Designing a minibinder against an AfaD family invasin

A phenylalanine lies midway along a strand of the target, flanked by backbone that is free to pair with a strand from another protein. The target is an AfaD family invasin from Gammaproteobacteria, possibly just one domain of it, and the binder has 68 residues. Every structure and binding effect here is a plausible estimate from computation, and none has been measured.

Target sequence: VRDGAKLATGRIICREAHTGFHVWMNERQVDGRAERHVVQSKDGRHEMRVRIGGDGWSPLKGEGGKGVSRPGQEEQVFFDVMVDGNQHIAPGEYRFSVGGACVAPRE

Starting binder: NGVRAVDSSSEYLSDRTVRVTFRFRDDDGEEITMQFDLHFEDPNSAIEIEAPVGGVKMTRRVRPRRRR

Modelled complex:
């Protein structure tokens, strides 16, 4: 499997006023990067490196930052979960915890 | 490349968390399962997820459980 291969494409739909979008993964971060993670198979025998985001998304900066953000007031935007680096993906069960939020305007 | 879709499903783990499961099988008959636990910050948003692996797309649309 090649770097950038899409494991999933997500779409966030925001129906209330917003100024941007935030998506993240709750898996272990790698290389200190907010958007890059490692996911272990359920049996712990295999790992998969992934990243979340895609065109138009920017990694959050700062210590403890997670995920990526995108400014805008669109009702919906797309994001990707992709393979991070060329790798073999072994058979098994992999779980990806993904969160999404619409960034509310400040008062 | 040598991966075929088997099935997909979804289930609520809570009012604001949905687990979407995509199952695939390789040419050797070995199974690959991807589970996405999708967390919604508020009840008026929705997330749609699609797994385009192996040239066969599986799509699941999910949203938080609506207000009662």
């Amino acid at each position: 499997v090649r770097d950038g291969a899409k494991l999933a494409t997500g779409r966030i739909i925001c129906r209330e006023a917003h100024t941007g979008f935030h998506v993240w993964m709750n898996e272990r971060q790698v290389d200190g990067r907010a958007e890059r993670h490692v996911v272990q198979s359920k049996d712990g025998r295999h790992e998969m490196r992934v990243r979340i985001g895609g065109d138009g998304w920017s990694p959050l900066k700062g210590e403890g930052g997670k995920g990526v953000s995108r400014p805008g007031q669109e009702e919906q935007v797309f994001f990707d979960v992709m393979v991070d680096g060329n790798q073999h993906i072994a058979p098994g069960e992999y779980r990806f915890s993904v969160g999404g939020a619409c960034v509310a305007p400040r008062e | 490349n040598g991966v075929r879709a088997v099935d997909s499903s979804s289930e609520y783990l809570s009012d604001r968390t949905v687990r979407v499961t995509f199952r695939f099988r390789d040419d050797d008959g070995e199974e690959i399962t991807m589970q996405f636990d999708l967390h919604f910050e508020d009840p008026n948003s929705a997330i749609e997820i699609e797994a385009p692996v192996g040239g066969v797309k599986m799509t699941r649309r999910v949203r938080p459980r609506r207000r009662r």

In the starting model, the binder's third strand runs along the target from Gly92 to Gly100, past that phenylalanine, Phe96. Its fourth strand pairs with the target between Thr9 and Ile13. Each candidate is made from the best design so far, called the parent, and is compared with it.

1. Ser45→Glu with Ala51→Tyr has no clear predicted effect on binding. Both lie on the binder's fourth strand and originally only graze the target. The longer glutamate reaches the target's Cys102 and the tyrosine rests against its Leu7, but the added contact brings no evident benefit, and the parent stays.

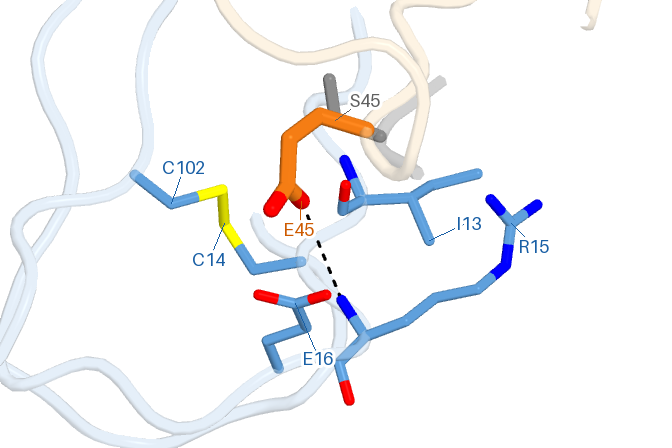
Ser45→Glu near target Ile13, Glu16 and Cys102, with the old side chain gray, the new one orange and target residues blue, as in all close-ups. Here and below, any dashes link polar atoms that lie close in one sampled model; the description keeps to bonds found in a majority of the models.

2. Gln35→Pro with Phe36→His is likely to be severely detrimental to binding. In the parent, Gln35 pairs its backbone with target Tyr94 and Phe96 and hydrogen-bonds to Arg95, while Phe36 nestles against target Ala8, Val81 and Phe96. The candidate cannot be placed reliably on the target, so the explanation is inference. Proline lacks the amide hydrogen needed for strand pairing, and histidine brings polarity to a hydrophobic patch. Either could be enough, and both are dropped.

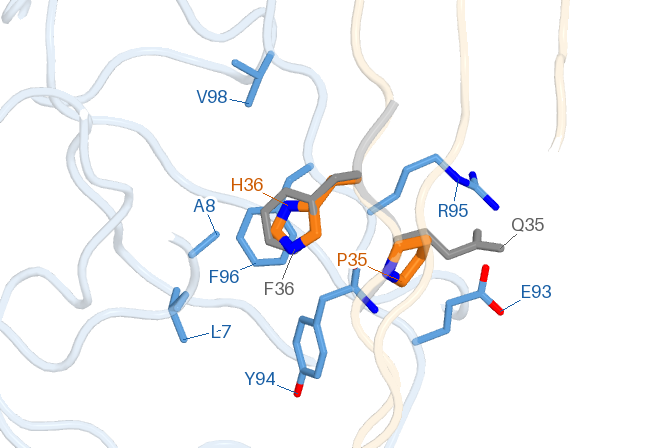
Gln35→Pro and Phe36→His, with target Ala8, Tyr94, Arg95 and Phe96.

3. The variant with Phe36→Tyr, Ala46→Gln and Ile49→Arg should bind much less tightly than the parent. Again no trustworthy complex emerges. Binder Ala46 had lain against target Ile13, and Ile49, like Phe36, against target Ala8. All three replacements are larger and more polar, which plausibly suits these nonpolar contacts poorly, though the blame cannot be divided. None is kept.

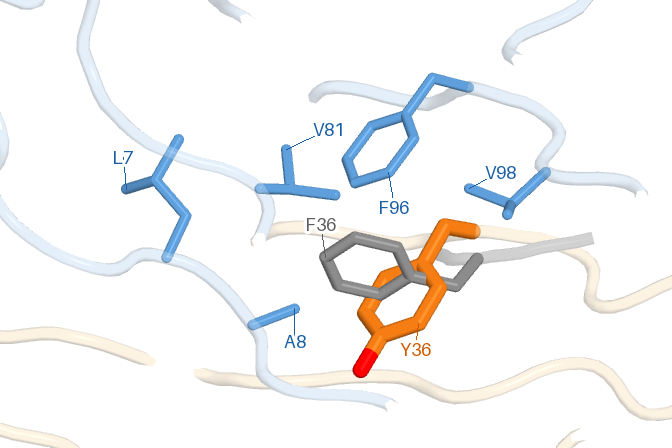
Phe36→Tyr among target Leu7, Ala8, Val81, Phe96 and Val98.

4. For Asp37→Ile with Arg66→Lys, the computed effect on binding is neutral. Isoleucine keeps the third strand's backbone bonds to target Phe96 and Val98, still touches Arg95 and adds contact with Ser97. The binder's Gln35 switches its hydrogen bond from target Arg95 to Glu93. Position 66, in the binder's tail, has no lasting contact either way. An acid at 37 seems dispensable, and the parent stands.

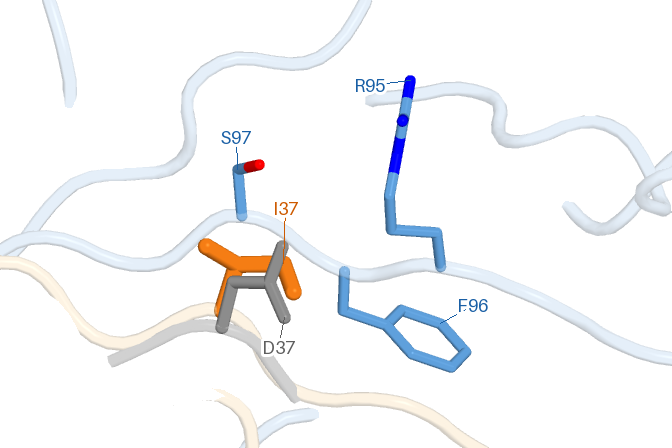
Asp37→Ile beside target Arg95, Phe96 and Ser97.

5. Carrying Glu31→Tyr, Ile47→Gln and Glu48→Asp, the binder is predicted to bind like the parent. Tyr31 retains the backbone bond to target Gly92, and Asp48, though shorter than glutamate, keeps both the backbone bond and the salt bridge to target Arg11. Gln47 gives up the isoleucine's contact with target Phe79 at no apparent cost. The parent is unchanged.

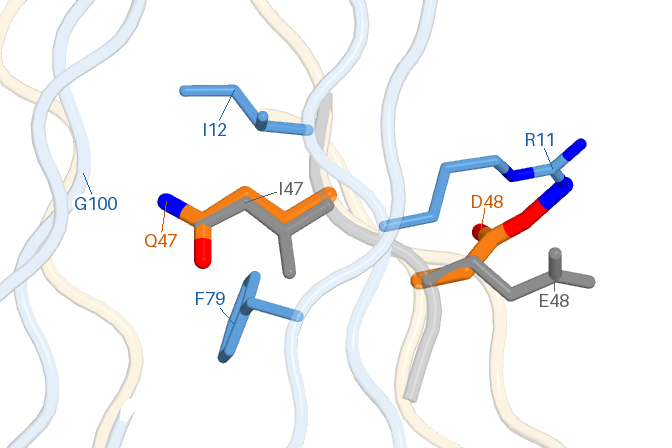
Glu48→Asp and Ile47→Gln, with target Arg11, Ile12, Phe79 and Gly100.

6. The predicted effect of Gln35→Asn with Pro52→Ala is essentially nil. Asn35 preserves the strand pairing, and its hydrogen bond goes to target Glu93 in place of Arg95. Ala52 trades the proline's contact with target Ala8 for a backbone bond to Leu7, while binder Ile32 and Met34 lose contact with target Pro91 and Leu7, respectively. Gains and losses may cancel, and neither change is retained.

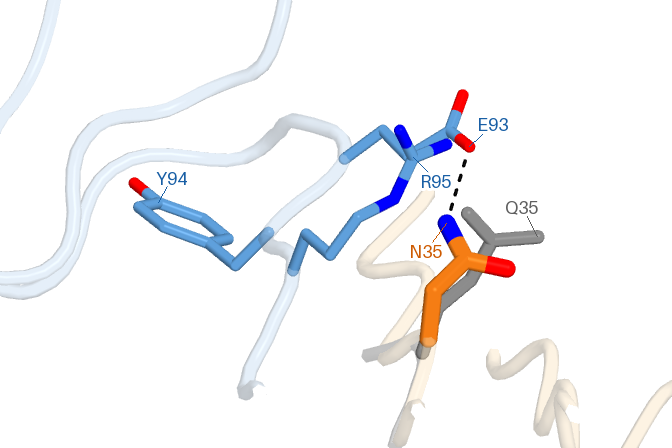
Gln35→Asn alongside target Glu93, Tyr94 and Arg95.

7. Glu30→Gln with Glu50→Ala is likely neutral for binding. Binder residue 30 leans on target Pro91 with or without its charge. Residue 50 bonds to target Thr9 through its backbone, which alanine does equally well. Neither acid appears to matter much, and the parent remains.

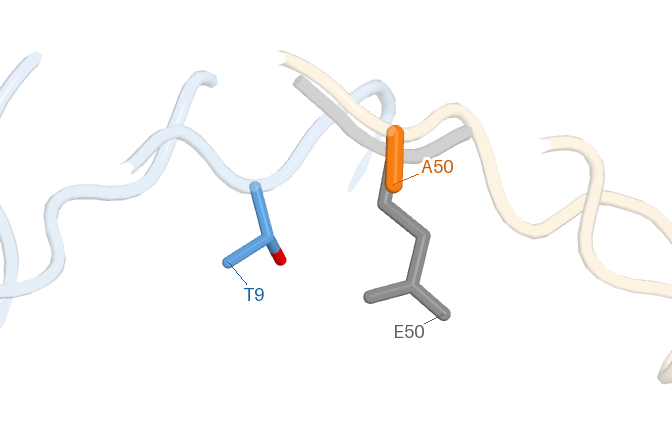
Glu50→Ala opposite target Thr9.

8. The variant with Ile32→Leu and Glu50→Tyr should bind about as well as the parent. Leu32 moves its contact from target Pro91 to Tyr94, and Tyr50 adds a hydrogen bond to target Arg11 while still pairing with Thr9. The binder's Asp42 also engages target Cys102, and its Pro52 leaves target Ala8. The new bonds yield no clear advantage, so the changes are set aside.

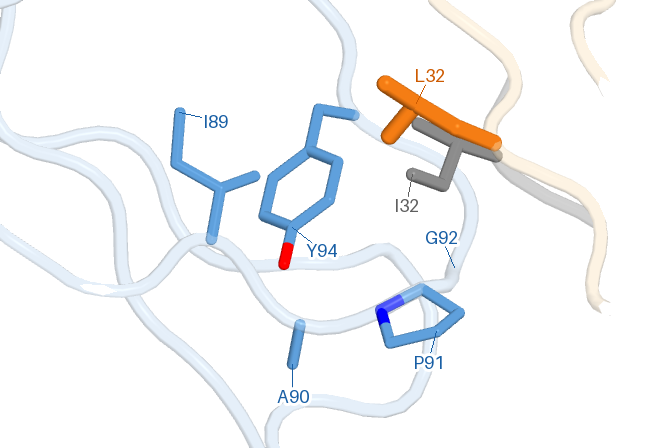
Ile32→Leu near target Ile89, Pro91 and Tyr94.

9. For Glu30→Tyr, Phe36→Leu and Ala51→Lys, the modelled effect on binding is strongly unfavorable. Tyr30 still meets target Pro91, and Lys51 gains a hydrogen bond to the backbone of target Leu7. Leu36, however, loses Ala8 and Val81 and only brushes Phe96 and Val98 on the target. Since other changes at 30 and 51 have been tolerated, the likeliest cause is that leucine underfills the space the ring occupied. The parent stays.

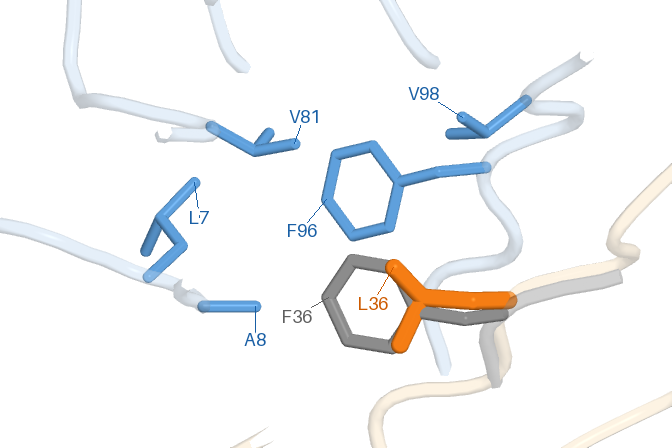
Phe36→Leu facing target Ala8, Val81, Phe96 and Val98.

10. Carrying Glu30→Lys, Asn44→Gln and Glu48→Asp, the binder is expected to match the parent. Even with its charge reversed, residue 30 stays on target Pro91. In the binder's loop, Gln44 still touches target Glu16 but loses the asparagine's hydrogen bond, and Asp48 again bridges to target Arg11. These polar positions seem forgiving, and nothing is carried forward.

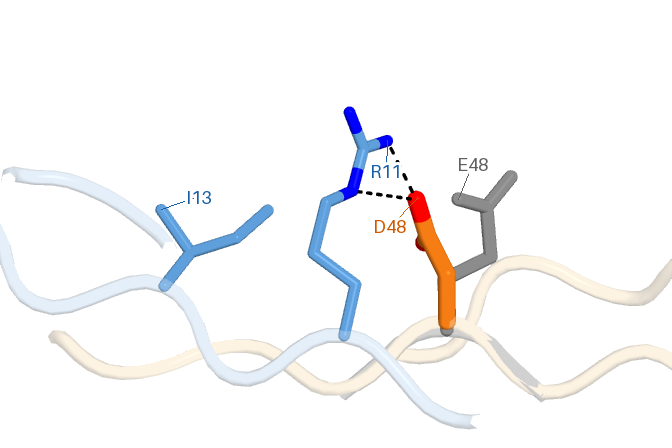
Glu48→Asp next to target Arg11 and Ile13.

11. Ile47→Asp, Glu48→Asp and Glu50→Leu together have no appreciable predicted effect on binding. This is surprising, because the fourth strand loosens: Asp47 loses target Phe79, Asp48 loses its salt bridge and backbone bond to target Arg11, and Leu50 no longer pairs with target Thr9. New contacts of binder Ile32 with target Ile89, and of binder Met34 with target Met48, may compensate, or this stretch may simply contribute less than the third strand. The parent is retained.

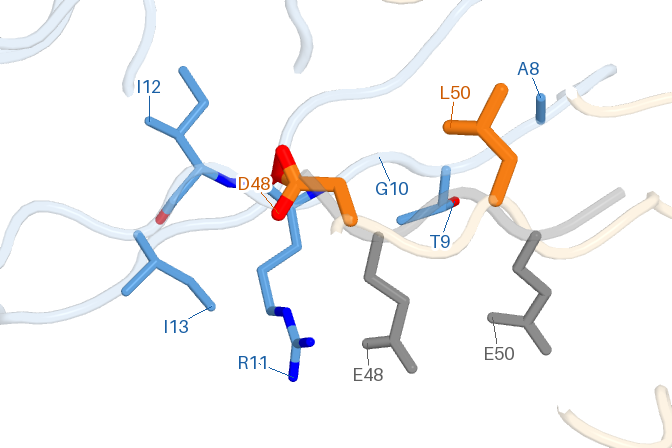
Glu48→Asp and Glu50→Leu along the target strand from Ala8 to Ile13.

12. Arg19→Glu with Phe36→Leu is likely to be highly detrimental to binding. On the binder's second strand, Glu19 turns a like-charge encounter with target Arg95 into a salt bridge, and binder Asp37 forms one there too. But Leu36 holds only Phe96 of the ring's partners, and binder Glu31 loses its backbone bond to target Gly92. Better charge pairing apparently cannot make up for the missing ring, although the changes are not tested apart. Both are discarded.

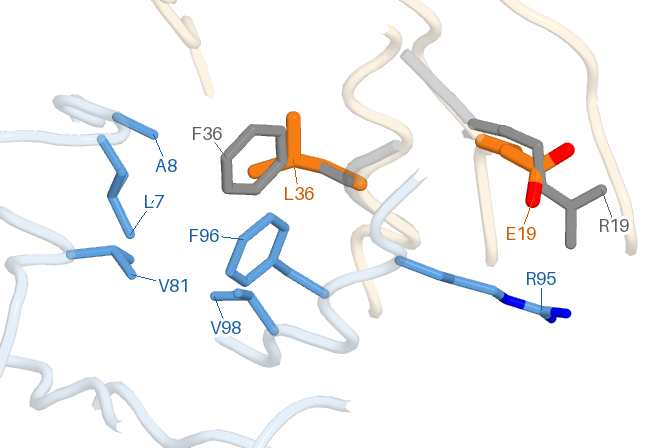
Phe36→Leu and Arg19→Glu, with target Ala8, Val81, Arg95 and Phe96.

13. The variant with Glu30→Asp and Thr33→Ile should bind more tightly than the parent. Asp30 largely withdraws from target Pro91, while Ile33 keeps the threonine's backbone bonds to target Gly92 and Tyr94 and its contact with Glu93. Farther along, binder His39 gains a hydrogen bond to target Asn26 and binder Arg61 meets target Ile13, though binder Glu41 loses its backbone bond to target Gly100. The local contacts do not explain the gain. Isoleucine favors strands and may steady this one, but its share is not isolated. This candidate becomes the parent.

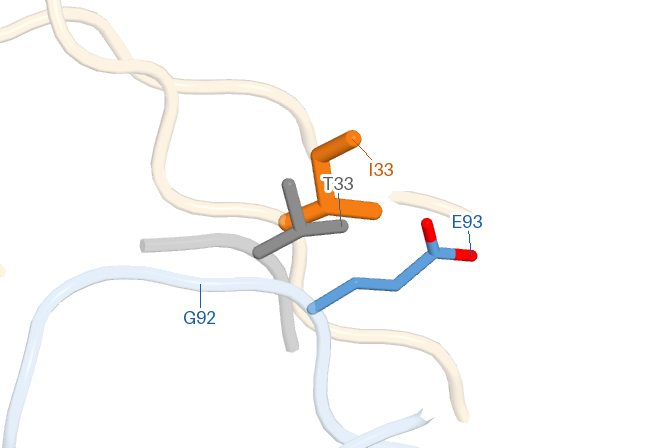
Thr33→Ile beside target Gly92 and Glu93.

14. For Asp30→Ser, His39→Phe and Glu41→Gln, the computed effect on binding is unfavorable. Ser30 restores contact with target Pro91. Phe39 keeps the backbone pairing and reaches target Trp24, but cannot make the histidine's hydrogen bonds to Asn26 and Ser97. Gln41, in the binder's loop, regains the backbone bond to target Gly100 but loses the glutamate's contact with Trp24. The lost polar bonds are a plausible cause, as is the change at 41, and the parent stays.

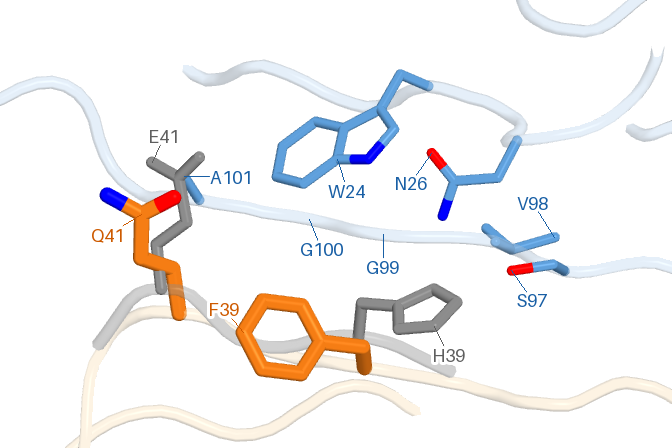
His39→Phe and Glu41→Gln, with target Trp24, Asn26, Ser97 and Gly100.

15. Carrying Phe40→Leu and Glu41→Gln, the binder is predicted to bind worse than the parent. Residue 40 only skims target Gly100 in either form. Gln41 again gains the bond to Gly100 and leaves Trp24, and binder His39 loses its bond to target Asn26. The recurrence casts suspicion on Gln41, though a smaller residue at 40 might also disturb the binder's own core. Neither is kept.

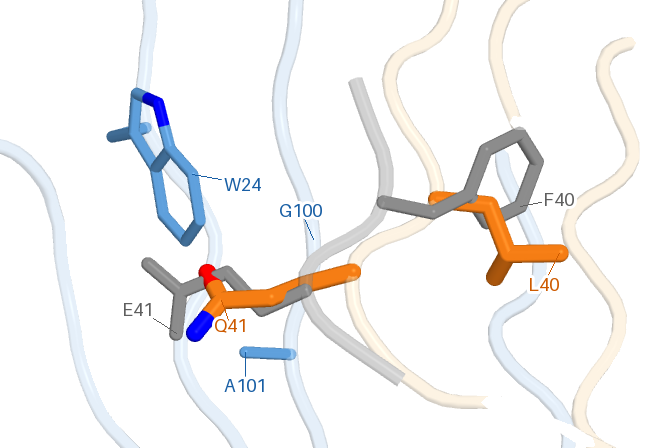
Glu41→Gln and Phe40→Leu near target Trp24, Gly100 and Ala101.

16. The predicted effect of Arg19→His, Phe36→Ile and Glu50→Ala is sharply unfavorable. His19 stays against target Arg95 without the like-charge pairing, and Ala50, tolerated earlier, keeps its backbone bond to target Thr9. Ile36 touches target Phe96 and Val98 but no longer reaches Ala8, and binder His39 loses target Asn26. As with leucine, hydrophobicity seems insufficient without the ring's size and shape. The parent stands.

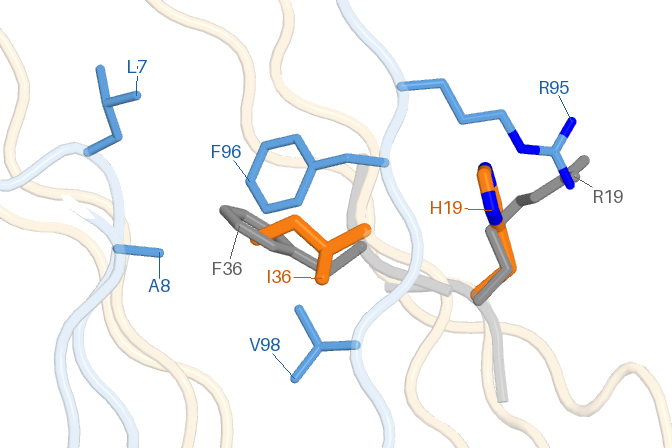
Phe36→Ile and Arg19→His, with target Ala8, Arg95, Phe96 and Val98.

17. Asp30→Ser, Asp42→Ser and Pro52→Glu together are likely beneficial for binding. Ser30 returns to target Pro91. In the binder's loop, Ser42 keeps the hydrogen bond to the backbone of target Cys102 and settles more closely against that residue, while binder Glu41 and Asn44 gain backbone bonds to target Gly100 and Arg15. Glu52, with the amide hydrogen that proline lacks, pairs with target Leu7. Extended backbone pairing may explain the gain, but Ala52 made the same bond in a neutral candidate, and Ser30 also appeared in a weaker one, so no single change earns the credit. All three are kept.

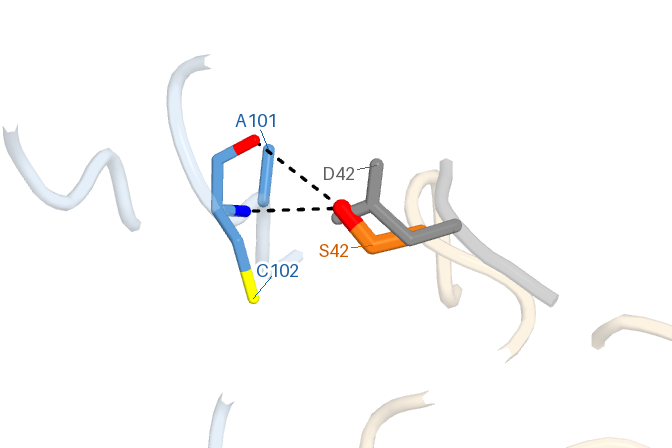
Asp42→Ser beside target Ala101 and Cys102.

This last candidate is the best overall. It differs from the start by Glu30→Ser, Thr33→Ile, Asp42→Ser and Pro52→Glu, and is predicted to bind far better, with a confidently modelled interface.

Final binder: NGVRAVDSSSEYLSDRTVRVTFRFRDDDGSEIIMQFDLHFESPNSAIEIEAEVGGVKMTRRVRPRRRR

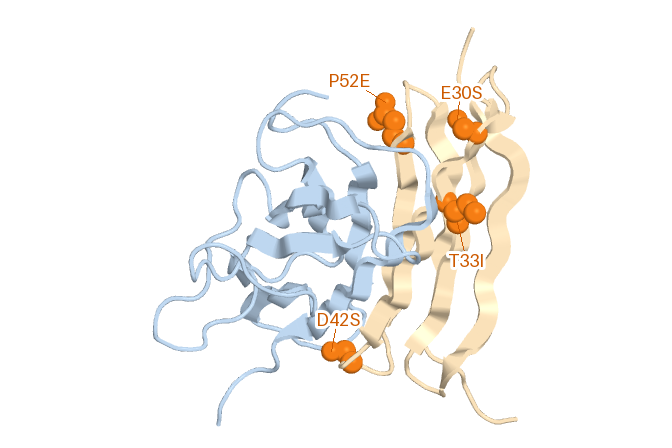
The final complex, with the target pale blue, the binder pale orange and side chains that differ from the start as orange spheres.

The predictions favor a binder that pairs with two target strands. Binder residues 31 to 41 follow target Gly92 to Gly100, and residues 44 to 52 run from target Arg15 back to Leu7. Strand-compatible side chains suit these stretches, and proline is best avoided where the backbone must donate a hydrogen bond, as at 35.

The strongest preference is for phenylalanine at binder position 36, against target Ala8 and Phe96. Every candidate that replaces it, whether with histidine, tyrosine, leucine or isoleucine, is predicted to bind far worse, although each carries other changes too. The predictions also favor keeping His39 for its hydrogen bonds to target Asn26 and Ser97, Phe40 beside it, and Glu41 against target Trp24. Isoleucine at 33, serine at 42 and a non-proline residue at 52 accompany the predicted gains, and small or nonpolar residues remain the cautious choice at 46 and 49. Binder positions 30, 31, 37, 47, 48 and 50 look permissive, and extra salt bridges to target Arg95 appear to be no substitute for the aromatic ring at 36.